Side-chain swaps in a minibinder against a Mycoplasmopsis meleagridis nuclease

The target was a nuclease from Mycoplasmopsis meleagridis.

Target sequence: MISLISLLFITSSCNNNFDKPFYKIVSNEIWDIHDGDTFKVTKNKQNYTIRLFGIDTPEINFVKNKIKTNYAIKARTFTENFLKNSPIELTYLKKDFYGRYVCLVKNSKNEDLVYKIALNGFGIVRYADDENYKNPFYIADEELKVYIQKLMTAEKIAKKNKIGIWSNEKLYTKIYS

Starting binder sequence: MSERKLTEEERKIVLDMLEKIEAAMKALDDIIIELEDDDDGGSEENKELIEQAEEELERYTAAMEYLNRLLRAN

The predicted pose of the binder on its target:
Amino acid sequence: MISLISLLFITSSCNNNFDKPFYKIVSNEIWDIHDGDTFKVTKNKQNYTIRLFGIDTPEINFVKNKIKTNYAIKARTFTENFLKNSPIELTYLKKDFYGRYVCLVKNSKNEDLVYKIALNGFGIVRYADDENYKNPFYIADEELKVYIQKLMTAEKIAKKNKIGIWSNEKLYTKIYS
Amino acid sequence: MSERKLTEEERKIVLDMLEKIEAAMKALDDIIIELEDDDDGGSEENKELIEQAEEELERYTAAMEYLNRLLRAN
Repeated sequence: MISLISLLFITSSCNNNFDKPFYKIVSNEIWDIHDGDTFKVTKNKQNYTIRLFGIDTPEINFVKNKIKTNYAIKARTFTENFLKNSPIELTYLKKDFYGRYVCLVKNSKNEDLVYKIALNGFGIVRYADDENYKNPFYIADEELKVYIQKLMTAEKIAKKNKIGIWSNEKLYTKIYS
Repeated sequence: MSERKLTEEERKIVLDMLEKIEAAMKALDDIIIELEDDDDGGSEENKELIEQAEEELERYTAAMEYLNRLLRAN
């Protein structure tokens, strides 16, 4: 049984200074790009599982959902190509319940991976709520609230232009239900 | 693992193949969705067509992944 005090130590404070990178890494320090929103890094003899903030790319399911897997592979390929433009800047925001490092990610071209995923229809904006404080994914940080609105705008653009996941009105249900 | 760099001509061919593969995958996605949405979507004929399209989609997905690995190695 986890004590209330232990639960408080699991929750980490959010770093409000997300323009400062947590790490700068090169391509050979990145490995196991598992899907579009998750990859692993070895830096200073330490292993980190990086989870992108505020975005949910499709999951691979070769057995039951070939369309979902198709879009999962497309999202992973986009992330792989993005990460070739090293150095990569990881900005740590928090550690999630699974021990993953929730980050923003920029490449050497100063492109924002999370934003580009949303804009190109490779994933949906999820796991970040700037309005409902009772939501377990609620974000209190005002700078991050502004960033969430930027992501929502990118998603709206992708929807309007019928890009990627939004290219067929029934894809969302096939991929995310 | 890939010790050989693609020439610019070979790279152009791979990119062209990827474009065609992605177009075929999109068409297969749309076919599967249409067949599932059809008034006759539960028919044995439609189920067989969906399975065939899904098998082709799987093959195209594997090809896309392989060609992208070739590009990343260069």

All structures and outcomes described here were computed by a predictive model, and none was measured.

1. The first candidate carried glutamate in place of Asp37, a residue of the binder's first helix that lay against target Lys170 and formed a salt bridge with it. Predicted binding was essentially unchanged, and the starting design remained the parent. Glutamate made the same contacts, which suggested that either length of acidic side chain could reach the flexible lysine.

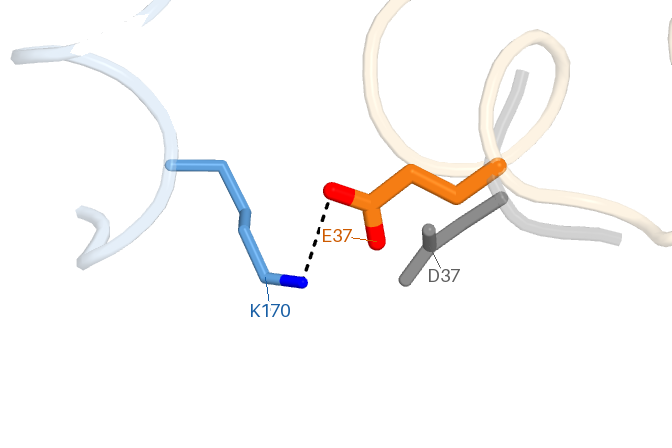
Glutamate (orange) in place of Asp37 (gray), with target Lys170 (blue). Here and below, any dashes link polar atoms that lie close in one sampled model; the discussion ignores those that don't recur across predictions.

2. Histidine was tried in place of Glu58, which rested against target Lys66 from the binder's second helix. The swap reduced predicted binding and was dropped. The candidate could not be placed reliably, but removing a negative charge beside a lysine was a plausible cost.

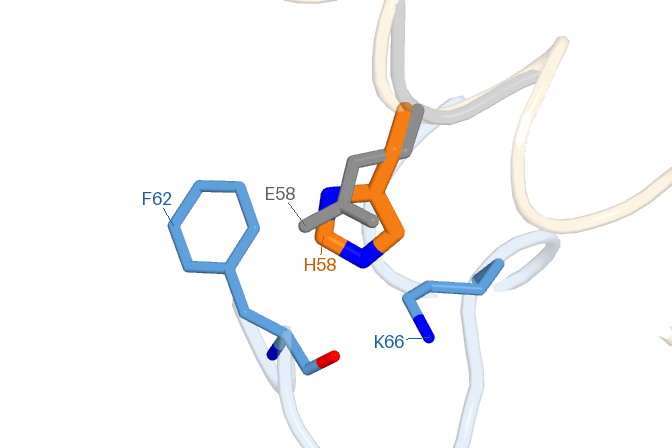
Histidine in place of Glu58, overlaid on the parent's pose, with target Phe62 and Lys66.

3. Lysine was put in place of Glu65, a second-helix residue that touched target Ile73 and paired with target Arg76. Predicted binding was reduced. No dependable arrangement emerged, although the reversed charge may have been repelled by the arginine.

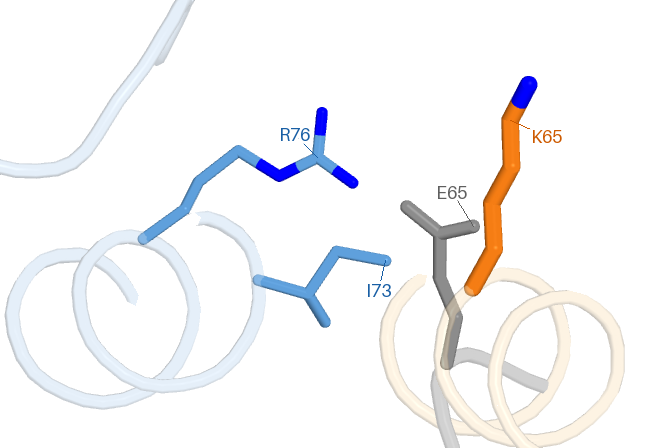
Lysine in place of Glu65, with target Ile73 and Arg76.

4. This candidate had phenylalanine in place of Lys26, which only grazed target Tyr71 and Ser167 from the first helix. The result was reduced predicted binding. The binder's position became uncertain, and the lysine's faint contacts did not explain the loss.

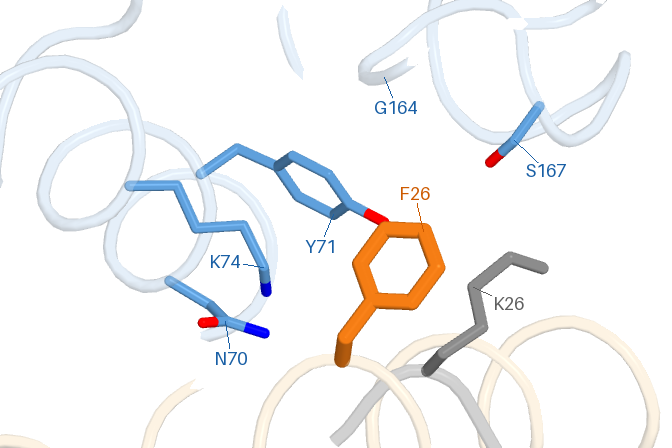
Phenylalanine in place of Lys26, with target Asn70, Tyr71, Lys74, Gly164 and Ser167.

5. Leucine was introduced in place of Ile33, which sat on the first helix against target Asn168, Lys170 and Leu171. Predicted binding improved, and the candidate became the parent. Leucine kept those neighbours and also reached target Ile67 and Lys174. Since the two isomers are equal in size, branching farther from the backbone probably gave a better fit among the target's aliphatic side chains and lysine stems.

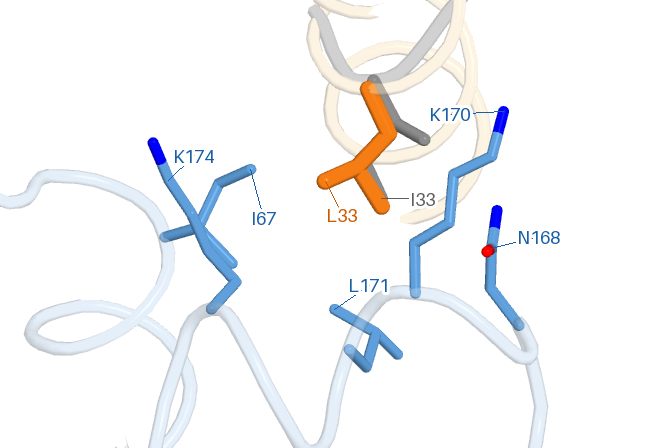
Leucine in place of Ile33, with target Ile67, Asn168, Lys170, Leu171 and Lys174.

6. A helical turn farther on, leucine went in place of Glu36, the salt-bridge partner of target Lys174. Predicted binding was greatly reduced. The model gave no trustworthy complex, but leucine cannot form an ion pair, so the charge there appeared to matter.

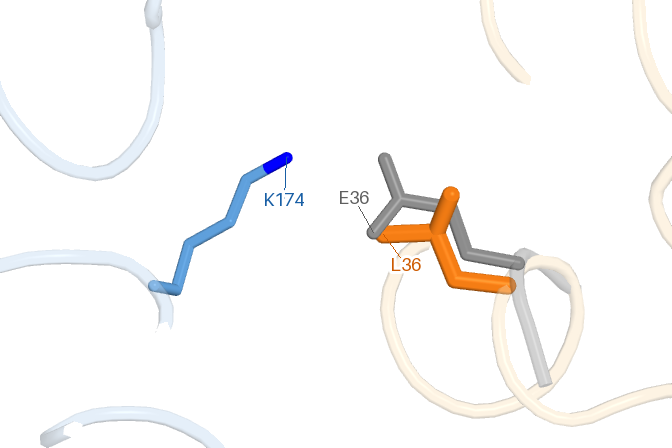
Leucine in place of Glu36, overlaid on the parent's pose, with target Lys174.

7. Alanine was tested in place of Ile32, a first-helix residue that leaned on target Ile67. A large reduction in predicted binding followed. The new contacts could not be established, though a methyl group was probably too short to preserve the hydrophobic contact.

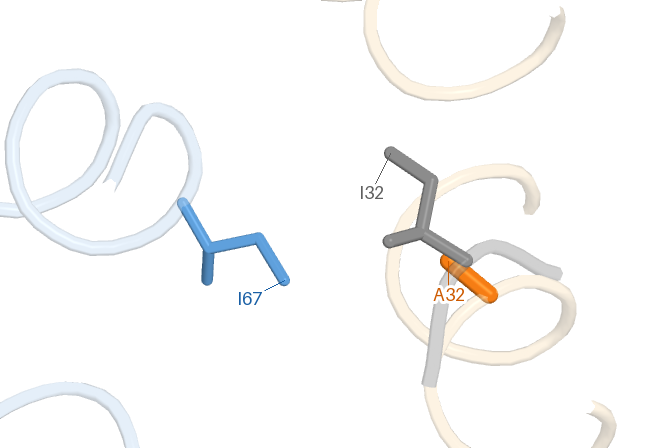
Alanine in place of Ile32, with target Ile67.

8. Three second-helix swaps were combined: proline in place of Leu57, and aspartate in place of both Glu58 and Glu65. In the parent, Leu57 touched target Lys66 and Ile67, Glu58 paired with target Lys66, and Glu65 met target Ile73 and Arg76. Predicted binding was sharply reduced, with no reliable docking geometry. Proline may have disrupted the helix, and the shorter acids may have lacked reach, but these effects could not be separated.

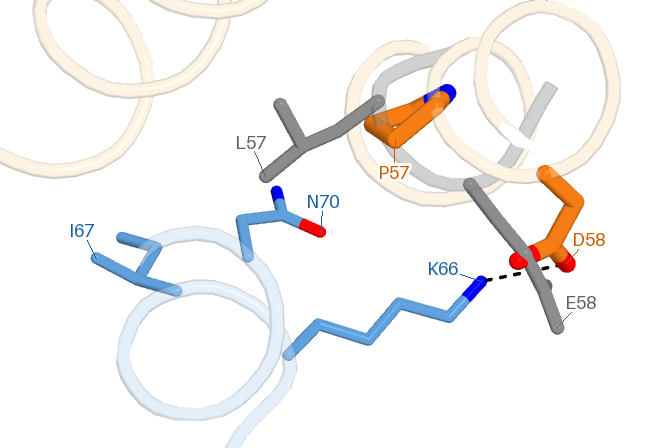
Proline in place of Leu57 and aspartate in place of Glu58, with target Lys66, Ile67 and Asn70.

9. Asparagine was put in place of Lys26, which in this parent rested against target Ser167. This reduced predicted binding greatly and left the binder's placement unresolved. The lysine's charge or its compatibility with a helix may have mattered more than its modest contact implied.

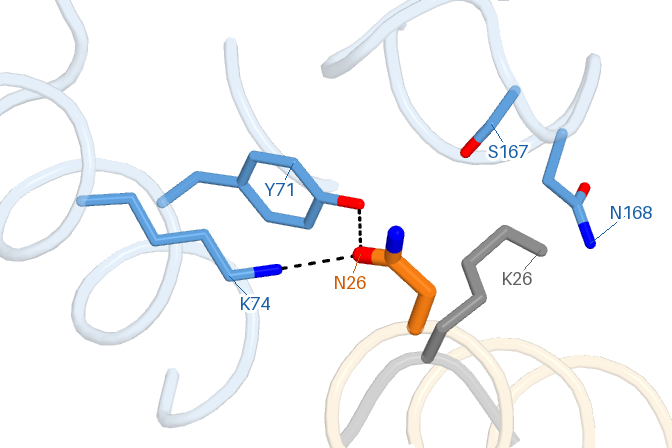
Asparagine in place of Lys26, with target Tyr71, Lys74, Ser167 and Asn168.

10. The next candidate had lysine in place of Glu34, isoleucine in place of Leu57 and phenylalanine in place of Leu71. Glu34 had brushed target Lys170, Leu57 had contacted target Lys66 and Ile67, and Leu71 had just reached target Lys84. Predicted binding was much reduced, and the complex was poorly defined. Repulsion between lysines or a β-branched residue at position 57 could have contributed, though no swap was tested alone.

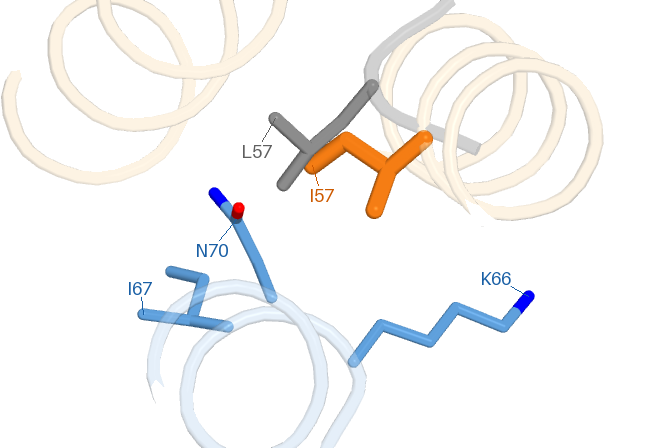
Isoleucine in place of Leu57, with target Lys66, Ile67 and Asn70.

11. Glycine in place of Asp30 was combined with glutamine in place of Leu33 and phenylalanine in place of Glu65. Asp30 had hydrogen-bonded to target Asn168, Leu33 had occupied the patch around target Ile67 and Leu171, and Glu65 had engaged target Ile73 and Arg76. Together the swaps strongly reduced predicted binding. Without a credible structure, a lost hydrogen bond, a loosened helix and a polar group on a hydrophobic patch all remained possible causes.

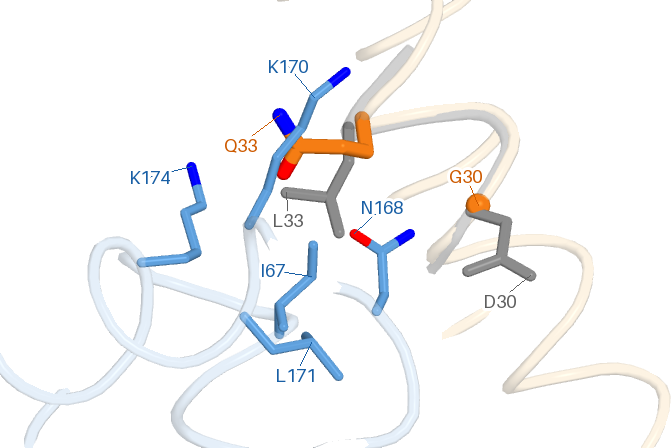
Glutamine in place of Leu33 and glycine in place of Asp30, overlaid on the parent's pose, with target Ile67, Asn168, Lys170, Leu171 and Lys174.

12. This candidate carried tyrosine in place of Leu33, methionine in place of Leu57 and glutamine in place of Met64. Both leucines had target Ile67 among their contacts, while Met64 lay against target Ile73 and Lys74. Predicted binding was reduced by a wide margin, and no clear binding mode was found. Tyrosine may have been too bulky or glutamine too polar, but the blame could not be assigned.

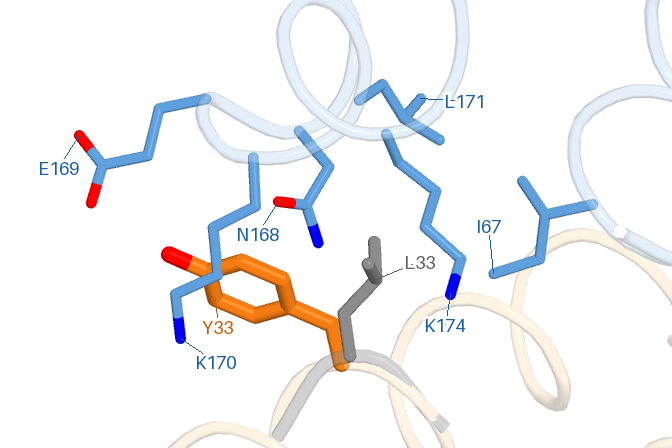
Tyrosine in place of Leu33, overlaid on the parent's pose, with target Ile67, Asn168 to Leu171, and Lys174.

13. Tryptophan was tried in place of Lys26, the neighbour of target Ser167. Predicted binding was heavily reduced, and the binder's orientation was uncertain. Two aromatic residues and a small amide had now failed here, so bulk alone was an unlikely cause. All removed a positive charge, although the contacts did not show why that should matter.

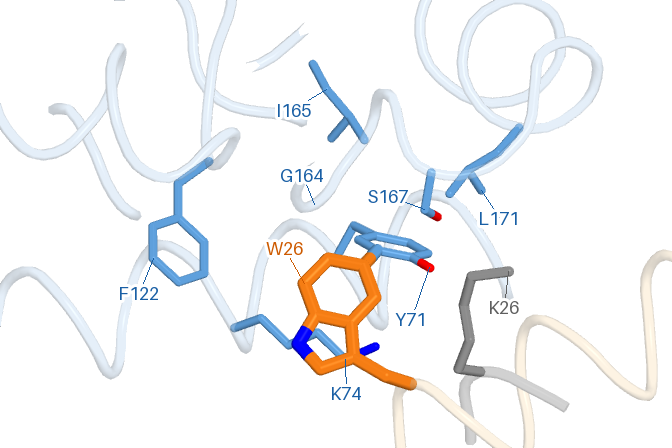
Tryptophan in place of Lys26, with target residues including Tyr71, Lys74, Phe122 and Ser167.

14. Methionine went in place of Glu65, which touched target Ile73 and formed a salt bridge with target Arg76. The swap improved predicted binding and was carried forward. Methionine kept the isoleucine contact without the salt bridge, so a flexible nonpolar chain apparently suited this spot better than either charge. Shifts elsewhere may also have counted: binder Thr61 gained a hydrogen bond to target Asn70, binder Asp29 lost its bonds to target Asn70 and Tyr71, and binder Leu57 parted from target Ile67.

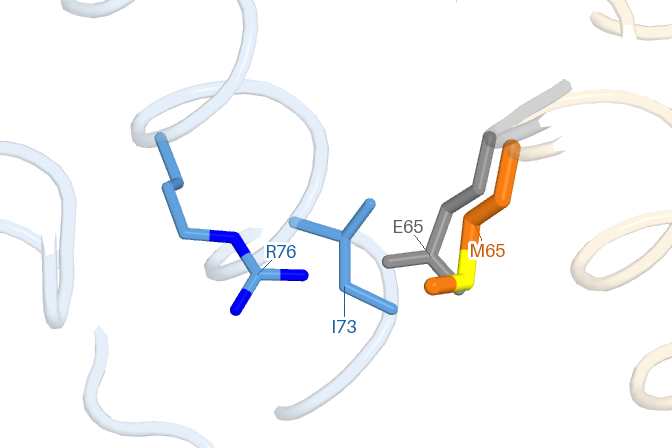
Methionine in place of Glu65, with target Ile73 and Arg76.

15. Isoleucine was introduced in place of Asp29, a first-helix residue that now simply lay against target Ile67. Predicted binding was greatly improved, making this the new parent. Isoleucine contacted both target Ile67 and Tyr71, and binder Leu57 returned to target Ile67, while binder Met25 drew back from target Asn70. The gain probably came from covering a hydrophobic surface without the cost of stripping water from an unpaired carboxylate.

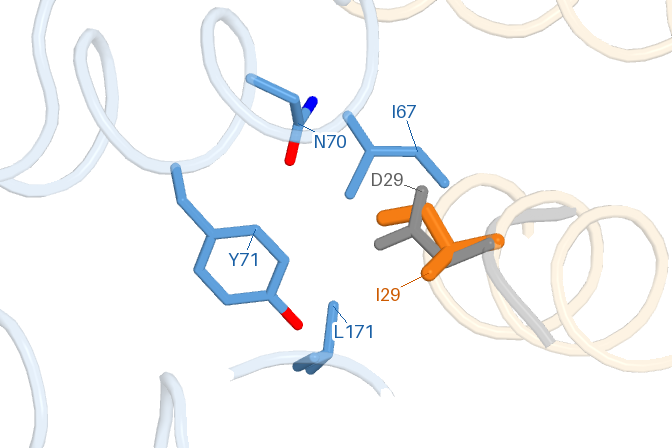
Isoleucine in place of Asp29, with target Ile67, Asn70, Tyr71 and Leu171.

16. Proline was put in place of Arg72, at the end of the second helix. The arginine had lain against target Glu80 and Lys84, with a salt bridge to the former and a backbone hydrogen bond to the latter. Predicted binding stayed about the same, and the parent was retained. Proline only skimmed target Lys84, and binder Glu22 lost its salt bridge to target Lys74. New contacts may have compensated, as binder Leu57, Thr61 and Asn68 reached target Asn70, Ile73 and Asn81, respectively.

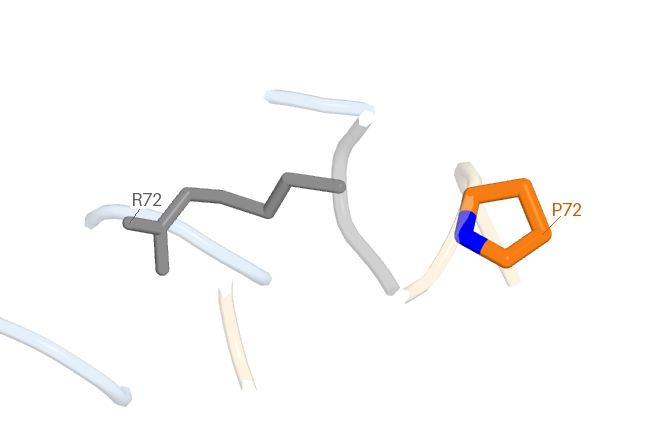
Proline in place of Arg72, with the parent overlaid on the new pose and no target residue near enough to draw.

17. Glutamine in place of Met25 came with lysine in place of Ala62 and leucine in place of Arg72. Met25 had grazed target Asn70, Ala62 had no consistent partner, and Arg72 had engaged target Glu80 and Lys84. Predicted binding improved, and all three swaps were kept. Gln25 hydrogen-bonded to target Lys74, which lost its salt bridge with binder Glu22. Lys62 met target Phe62, and binder Thr61 reached target Ile73. Leu72 preserved the arginine's contacts apart from the salt bridge. A broader interface may have helped, but no single swap could be credited.

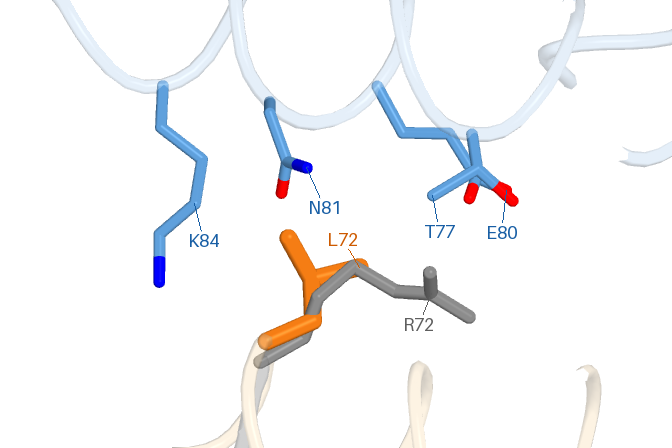
Leucine in place of Arg72, with target Thr77, Glu80, Asn81 and Lys84.

18. Alanine was tested in place of Glu54, which rested against target Lys66 from the second helix. There was no appreciable change in predicted binding, and the swap was not adopted. Alanine scarcely reached the lysine, a loss perhaps tolerated because binder Leu57 and Glu58 also engaged it.

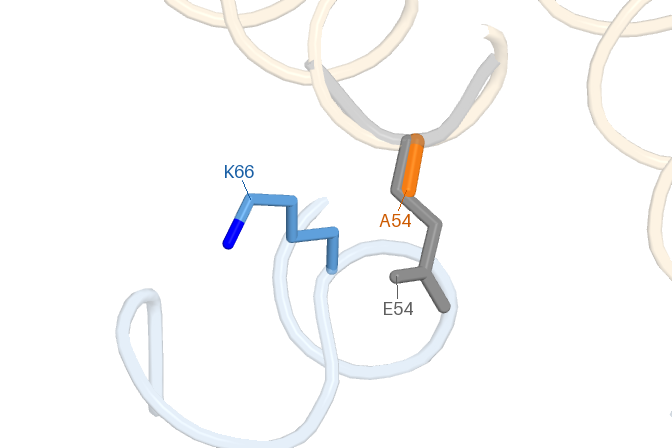
Alanine in place of Glu54, with target Lys66.

The best design was candidate 17, with predicted binding greatly improved over the start and a confidently modelled interface. Its new residues were Gln25, Ile29, Leu33, Lys62, Met65 and Leu72.

Final binder sequence: MSERKLTEEERKIVLDMLEKIEAAQKALIDIILELEDDDDGGSEENKELIEQAEEELERYTKAMMYLNRLLLAN

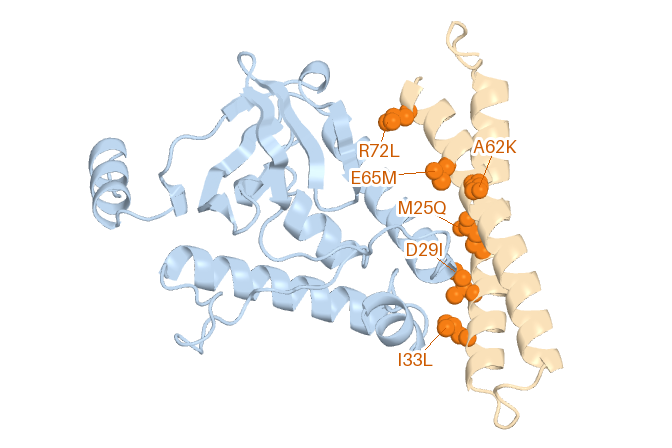
The final complex, with the target pale blue, the binder pale orange and the side chains that differ from the start as orange spheres.

Overall, the predictions favored an aliphatic cluster of binder Ile29, Ile32, Leu33 and Leu57 around target Ile67, with binder Met64 and Met65 covering target Ile73. Single swaps supported this at positions 29, 32, 33 and 65. Around that core they favored acids facing the target's lysines: Glu36 for Lys174, Glu58 for Lys66, and either acid at position 37 for Lys170. Binder Lys26 was best left alone, for unclear reasons, whereas positions 54 and 72 tolerated change. Gln25, Lys62 and Leu72 were supported only as a group.

The predictions disfavored trimming binder Ile32 to alanine, removing the acid at position 36 or 58, and placing a positive charge at position 65, beside target Arg76. On the weaker evidence of combined swaps, they also argued against proline or glycine within the helices and against polar or aromatic residues at position 33.